Substitutions in a nanobody modelled against a Lachnospiraceae divergent AAA domain-containing protein

The target was a divergent AAA domain-containing protein from Lachnospiraceae, possibly a single domain of it.

Target sequence: MDQEKLRITLQIGETIAVEFKRCSNRIENDVYQSVCSFLNRFGGDIYLGVEDDGTVCGVPENAAGDMVKNFIKIISNPNMFTPTIYLSPEIIKYEEKTIIHIHIPISAEVHSFKKEVYDRVDDADVKVTATAQLAMMYIRK

Starting nanobody (both chains are numbered sequentially): EVQLVESGGGLVQAGESLRLSCAASGSISNPLVAGWYRQPPGKQREGVAAIASDDTAVYAESVKGRFAISKANAKNTVYLQMNSLRPEDTAVYYCKVLDDGENYWGQGTQVTVSS

The predicted pose of the binder on its target:
């Protein structure tokens, strides 16, 4: 990612298709739920190591590589993420901090994480429990 | 392993009816969602109708009142009843099933509606 483009993105802040996640040395389930909900809607971009207000706190530099490897392992595991998808997060240096960027494309499929389907409603990831909602998500694809 | 096979397509006159069938091979008896998509000539594929495991059905606005989706779980089959057909309904119709987190597609069946 271009450093100038990233600076502008951080200044604008979170949008319907841009999510900031504060993160420590591991990627938690809420990130995978967001990956799922973005795939099920319009796609987008997730930045790990960024606070909600666009402040870059970073992820530990010595953990970033393992975090990316574990992310790829989970989204490629059909017992965890279904259908599986190939995403290649990138590690970015910005103002002496380390950020992980995950680009999520538009998907032609309905995805689930840990056998639950997540949708994007406004700025929230919502577990889909109503069959009417699921059928509407399905036909939208 | 699951395979979906569509049947019932063909050439009909405007105003006539067709019934499409989508038979699943394998052990899918009550999928989470099953539905029908269509791809008109030279256009993008679009959703037509879907039915959930509890028989909740949804339809694209362009087919509401003319098309009805149903299923027979004992036969592993999903149906699309298409009434009052119009030339713009001309398309390849595809069956799609979401079951146990997996998406399955059929091969498609041609529907052609002449005026």
């Amino acid at each position: 990612m271009d450093q100038e483009k990233l600076r502008i993105t951080l200044q604008i802040g979170e949008t319907i298709a841009v999510e900031f996640k504060r993160c420590s040395n591991r990627i938690e389930n809420d990130v995978y739920q967001s990956v799922c909900s973005f795939l099920n809607r319009f796609g987008g971009d997730i930045y790990l190591g960024v606070e909600d207000d666009g402040t870059v706190c970073g992820v530990p530099e010595n953990a970033a590589g393992d975090m990316v490897k574990n992310f790829i392992k989970i989204i490629s595991n059909p017992n965890m993420f279904t259908p599986t998808i190939y995403l290649s997060p990138e590690i970015i240096k910005y103002e002496e901090k380390t950020i992980i960027h995950i680009h999520i494309p538009i998907s032609a499929e309905v995805h689930s994480f840990k056998k639950e389907v997540y949708d994007r409603v406004d700025d929230a990831d919502v577990k889909v429990t109503a069959t009417a909602q699921l059928a509407m998500m399905y036909i939208r694809k | 392993e699951v395979q979906l096979v569509e049947s019932g397509g063909g050439l009909v006159q405007a105003g006539e009816s067709l019934r499409l069938s989508c038979a699943a091979s394998g052990s899918i008896s009550n999928p989470l969602v099953a539905g029908w998509y269509r791809q008109p000539p030279g256009k993008q594929r679009e959703g037509v109708a879907a039915i959930a495991s509890d028989d909740t059905a949804v339809y694209a606005e362009s087919v509401k009142g003319r098309f009805a989706i149903s299923k027979a779980n004992a036969k592993n089959t999903v149906y699309l009843q298409m009434n009052s057909l119009r030339p713009e309904d001309t398309a390849v119709y595809y069956c799609k099933v979401l079951d146990d987190g997996e998406n399955y597609w059929g091969q498609g069946t041609q529907v052609t509606v002449s005026s």

Binding was never measured, and every structure and outcome described here is a computed prediction.

1. G35S+Y59N left predicted affinity about the same, so the starting design remained the template. In the binder's CDR1, Ser35 only grazed target Tyr138, as the glycine had. In CDR2, Asn59 gave up the tyrosine's faint contact with target Ile139. Binder Tyr37, in the framework, also stopped packing against Tyr138, at no evident net cost.

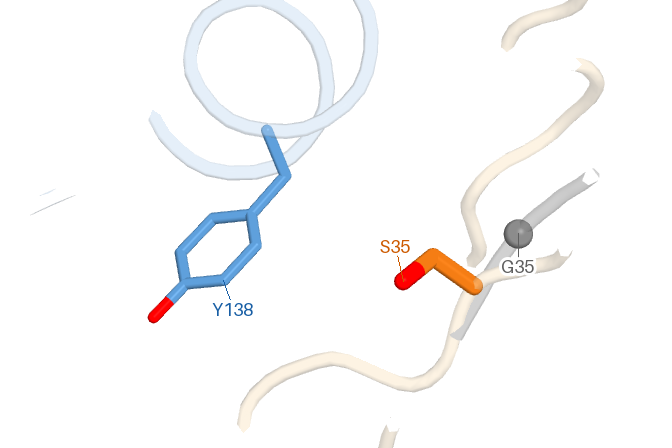
G35S near target Tyr138, with the old side chain in gray, the new one in orange and target residues in blue. Here and below, any dashes link polar atoms that lie close in one sampled model; the discussion ignores those that don't recur across predictions.

2. With D99W+G101Y, both in CDR3, predicted affinity was higher, and this variant became the template. Binder Gly101 had merely brushed target Thr82 and Ser112, whereas Tyr101 packed against Lys115. An aromatic ring can lie along the hydrocarbon part of a lysine, which may have helped. Position 99 made no lasting contact as either aspartate or tryptophan, although this pairing could not separate the two effects.

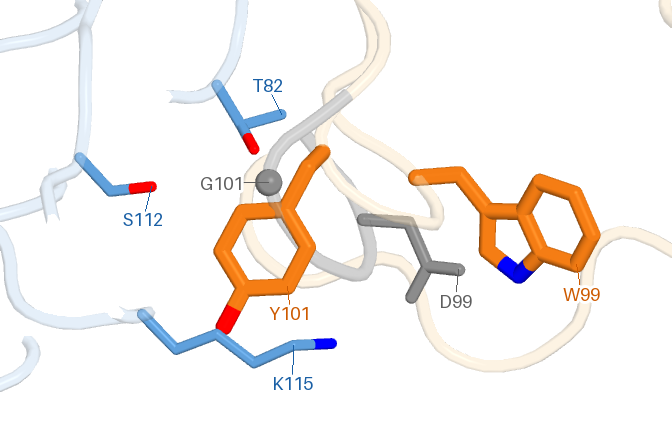
G101Y and D99W, with target Thr82, Ser112 and Lys115.

3. D54A+T56K gave far lower predicted affinity and was discarded. In the template's CDR2, Asp54 hydrogen-bonded to and packed against target Thr131, while Thr56 rested on Ala132. The variant could not be placed reliably on the target. Removing a hydrogen bond and putting a long, charged side chain beside a small nonpolar one could each have contributed.

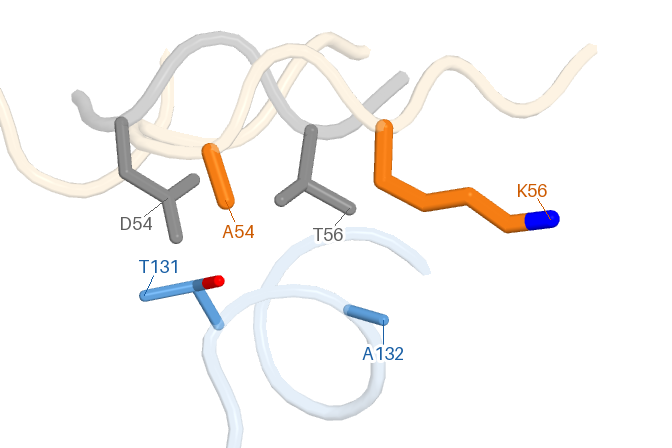
T56K and D54A, with target Thr131 and Ala132.

4. Predicted affinity rose with T56V+L98M, which became the template. Binder Val56 packed on target Ala132 just as the threonine had, with a methyl in place of the hydroxyl. In CDR3, Leu98 had packed only against target Tyr138; Met98 kept that contact, reached Val110 and made a backbone hydrogen bond to Tyr138. The longer, more flexible methionine plausibly fitted this nonpolar surface better, but either substitution may have supplied the gain.

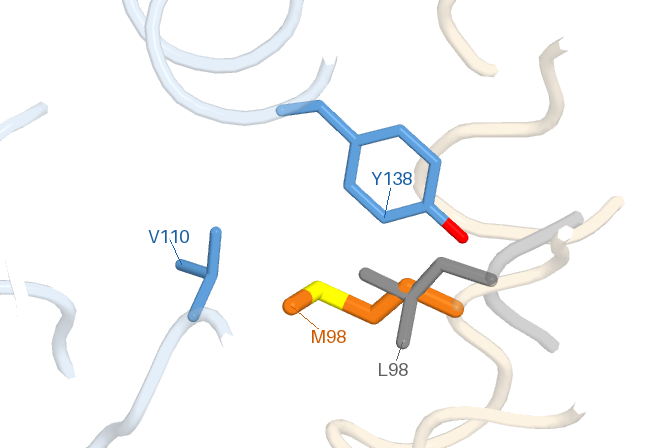
L98M, with target Val110 and Tyr138.

5. V97I made no appreciable difference to predicted affinity and was not kept. This CDR3 residue hydrogen-bonded to target Tyr138 through its backbone, both before and after. A main-chain contact would be expected to tolerate such a modest enlargement of the side chain.

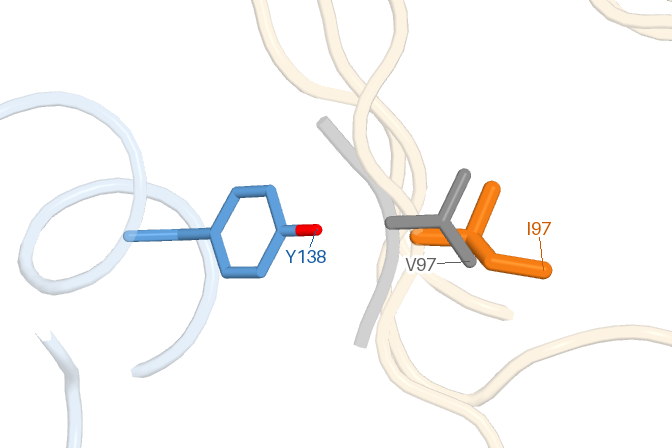
V97I, with target Tyr138.

6. D54Y lowered predicted affinity, and the template stood. Binder Asp54 had both packed against target Thr131 and hydrogen-bonded to it, but the tyrosine found no stable partner. Binder Val33 gained packing on target Ala135, evidently too little to compensate. A short carboxylate seemed better placed to meet the threonine than a hydroxyl at the far end of a ring.

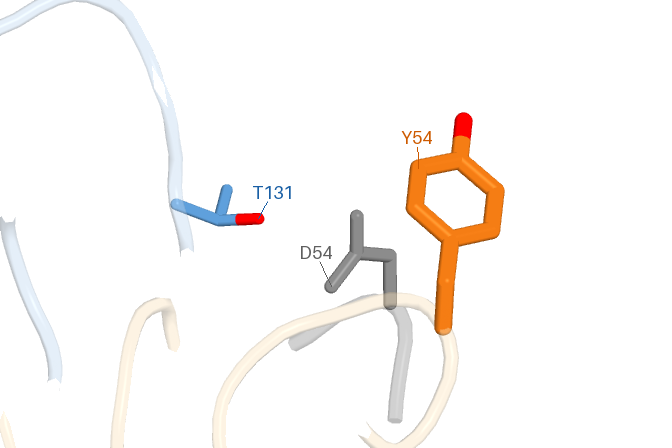
D54Y, with target Thr131.

7. For V58I, predicted affinity was essentially unchanged, so valine stayed. Either side chain at this CDR2 position lay against Ala135, Met136 and Ile139 on the target's helix. That hydrophobic patch apparently had room for the extra carbon but offered it no new partner.

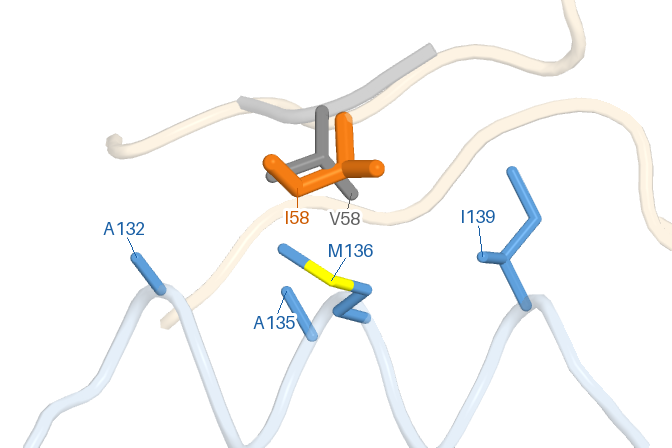
V58I, with target Ala132, Ala135, Met136 and Ile139.

8. G35D+A50P had lower predicted affinity and was set aside. Binder Asp35 packed against target Tyr138, which the glycine had hardly reached. In CDR2, Pro50 added Tyr138 and Ile139 to the alanine's contact with Ala135. However, binder Tyr37 lost both its packing on Tyr138 and its hydrogen bond to that residue's backbone, and Met98 came away from target Val110. The added bulk, or the charge, may have displaced more useful contacts.

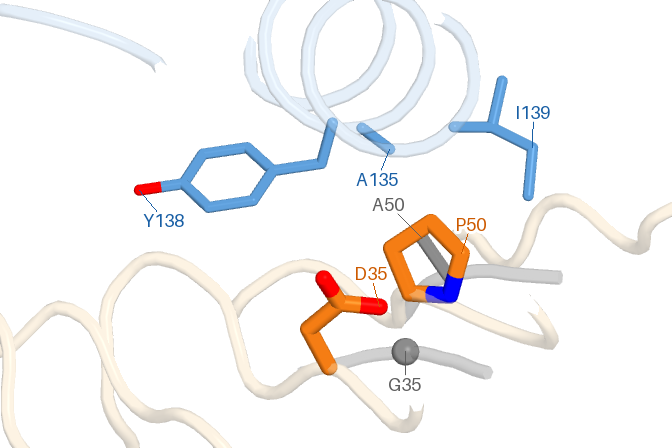
A50P and G35D, with target Ala135, Tyr138 and Ile139.

9. G35Y+V58I sent predicted affinity far lower and was rejected. Binder Gly35 had sat just within reach of target Tyr138, and Val58 against Ala135, Met136 and Ile139, but the variant had no dependable binding mode. Since V58I alone had been neutral on this template, Tyr35 was the likely cause, perhaps because its ring needed the space occupied by Tyr138.

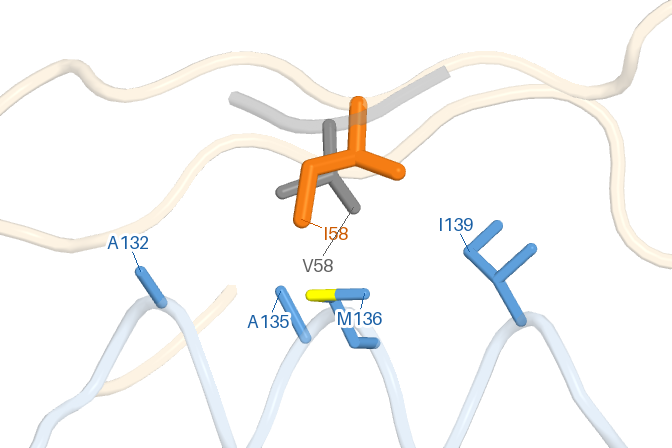
V58I, with target Ala132, Ala135, Met136 and Ile139.

10. Predicted affinity fell with D54G, and aspartate was retained. Lacking a side chain, binder Gly54 kept neither the hydrogen bond nor the packing with target Thr131. With both glycine and tyrosine faring worse here, the loss of that interaction was a simpler explanation than crowding.

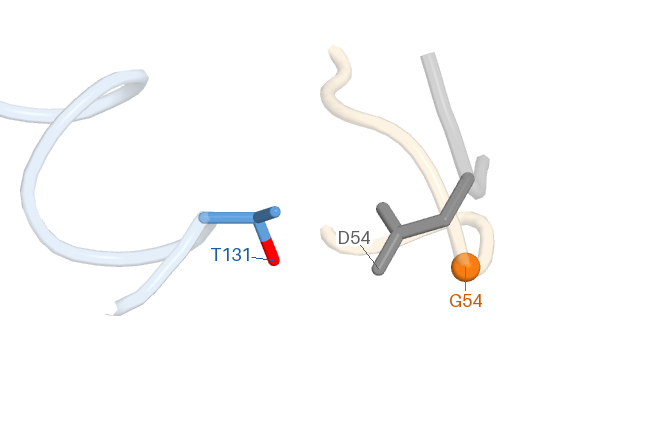
D54G, with target Thr131.

11. N103H raised predicted affinity and became the template. Asn103 in CDR3 had hydrogen-bonded to the backbone of target Val110. His103 preserved that bond while packing against Pro83, Glu109, Val110 and Tyr138. The imidazole probably suited this spot because it could supply both a polar nitrogen and a flat surface between the target's loops and helix.

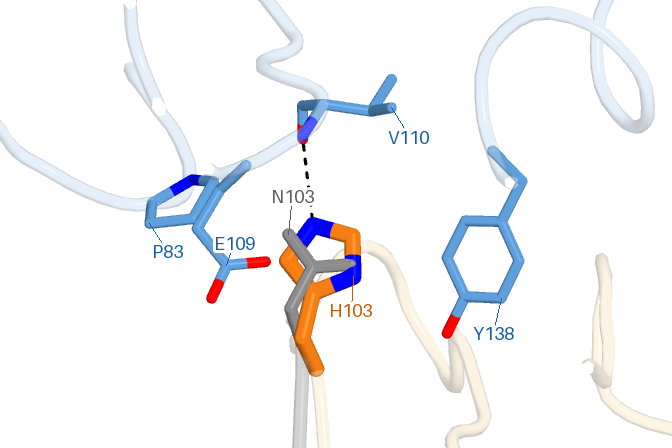
N103H, with target Pro83, Glu109, Val110 and Tyr138.

12. A50G+Y101F held predicted affinity roughly level and was not adopted. Binder Ala50 had packed on target Ala135 and Tyr138, whereas Gly50 only skimmed Ile139. By now, binder Tyr101 lay against target Thr82, Ser112, Lys115 and Val117 and hydrogen-bonded to the Lys115 backbone. Phe101 lost the bond but kept all the packing. Unless the substitutions offset each other, neither the methyl at 50 nor the hydroxyl at 101 mattered much.

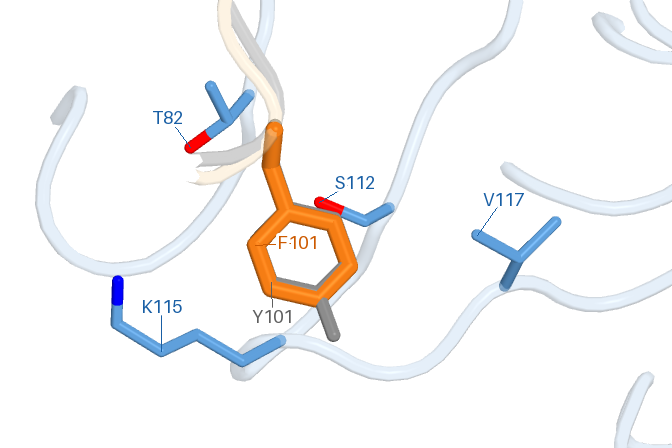
Y101F, with target Thr82, Ser112, Lys115 and Val117.

13. Under L32T, predicted affinity was lower, so leucine remained. In CDR1, both residues made only marginal contact with target Leu134, and the local contacts did not explain the drop. The losses appeared in CDR3, where Met98 left target Val110, and Tyr101 and Glu102 left Thr82. Leu32 may have helped to position that loop.

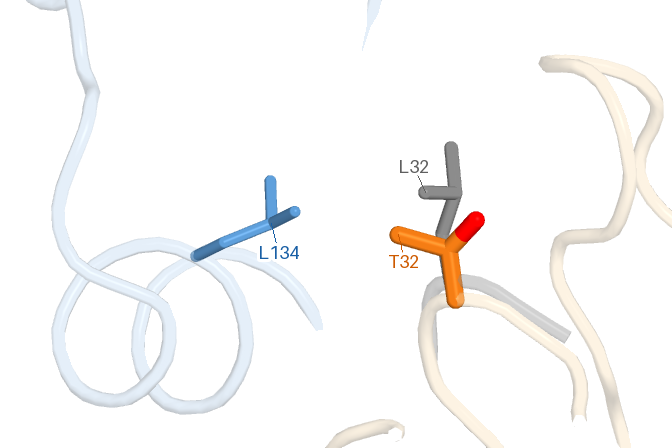
L32T, with target Leu134.

14. Y101G produced far lower predicted affinity and was dropped. The binder's ring had covered target Thr82, Ser112, Lys115 and Val117, while the glycine scarcely met Thr82 and Pro83. The hydrogen bond to the Lys115 backbone disappeared, and binder Met98 and Glu102 lost their packing on Val110 and Thr82, respectively. Together with the tolerance of phenylalanine, this suggested that the ring anchored CDR3.

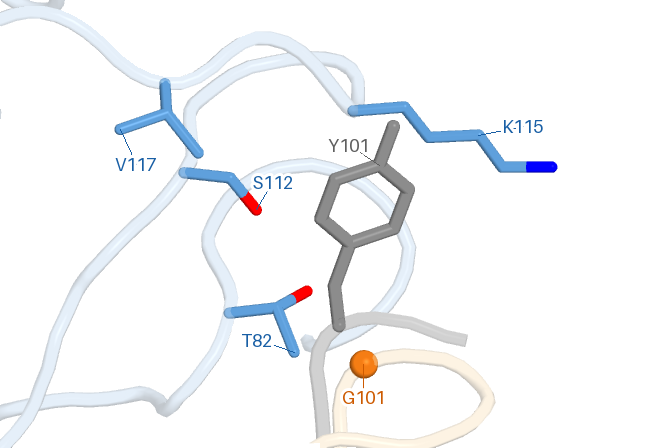
Y101G, with target Thr82, Ser112, Lys115 and Val117.

15. Higher predicted affinity came with A34T, which was carried forward as the template. Like the alanine, Thr34 in CDR1 had only a glancing contact with target Tyr138. The new interaction was a hydrogen bond from binder His103 to Tyr138. The branched side chain may have adjusted the neighbouring structure, though its own contacts did not account for the gain.

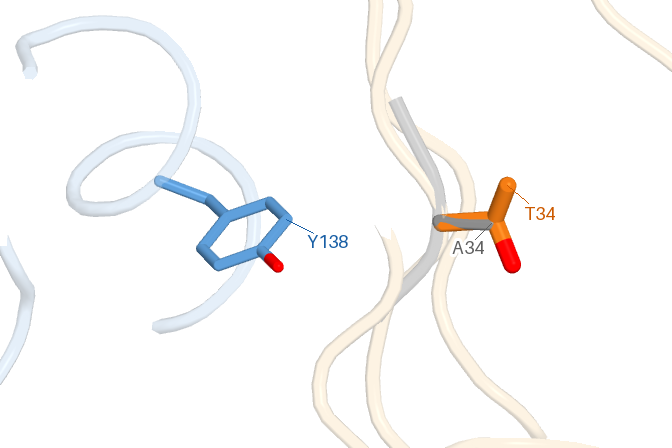
A34T, with target Tyr138.

16. D54T+K96V left predicted affinity far lower and was not retained. Binder Thr54 still hydrogen-bonded to target Thr131 but no longer packed on it. In CDR3, Lys96 had formed a salt bridge with target Glu109 and lain against Tyr138; the short, uncharged valine did neither. Binder Val97 also lost its backbone bond to Tyr138, Met98 left Val110, and Tyr37 left Ile139, which Ala50 now touched. Losing the lysine was a plausible main cause, but it was never tested alone.

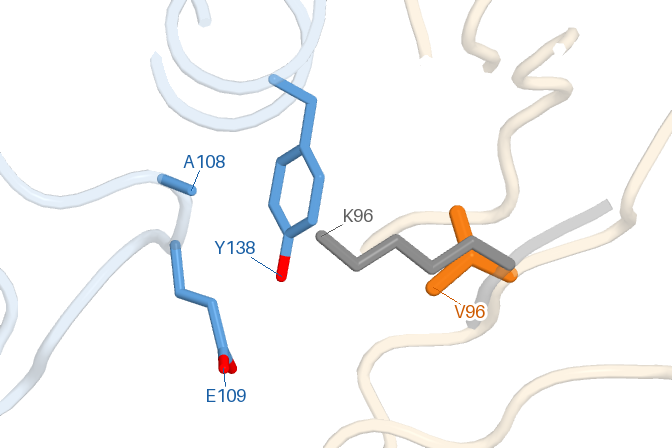
K96V, with target Ala108, Glu109 and Tyr138.

The best design overall was variant 15, carrying A34T+T56V+L98M+D99W+G101Y+N103H. Its predicted affinity was far higher than that of the starting nanobody, and its interface was modelled with moderate confidence.

Final sequence: EVQLVESGGGLVQAGESLRLSCAASGSISNPLVTGWYRQPPGKQREGVAAIASDDVAVYAESVKGRFAISKANAKNTVYLQMNSLRPEDTAVYYCKVMWDYEHYWGQGTQVTVSS

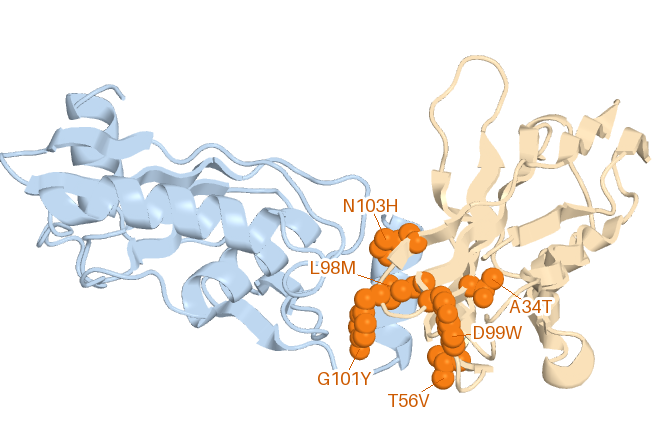
The final complex, with the target in pale blue, the binder in pale orange and side chains that differ from the start as orange spheres.

The predictions favored a binder built around target Tyr138, surrounded by binder Val33, Tyr37, Lys96, Met98 and His103, with backbone hydrogen bonds from positions 97 and 98. Along the target's helix, they favored aspartate at binder position 54 for Thr131, valine at 56 for Ala132, and valine or isoleucine at 58 for Ala135, Met136 and Ile139.

Against the target's loops, the preferred arrangement was an aromatic ring at binder position 101 and histidine at 103, with methionine at 98 reaching Val110. Binder Lys96 paired with target Glu109, and Asp100 with Lys115, although the latter pair was never varied. Leucine at 32 and threonine at 34 seemed to help indirectly.

The predictions argued against stripping the ring from 101, replacing Asp54 or exchanging Leu32 for threonine. From paired substitutions, and so less certainly, they also disfavored bulk or charge at 35, proline at 50, lysine at 56 and the loss of Lys96.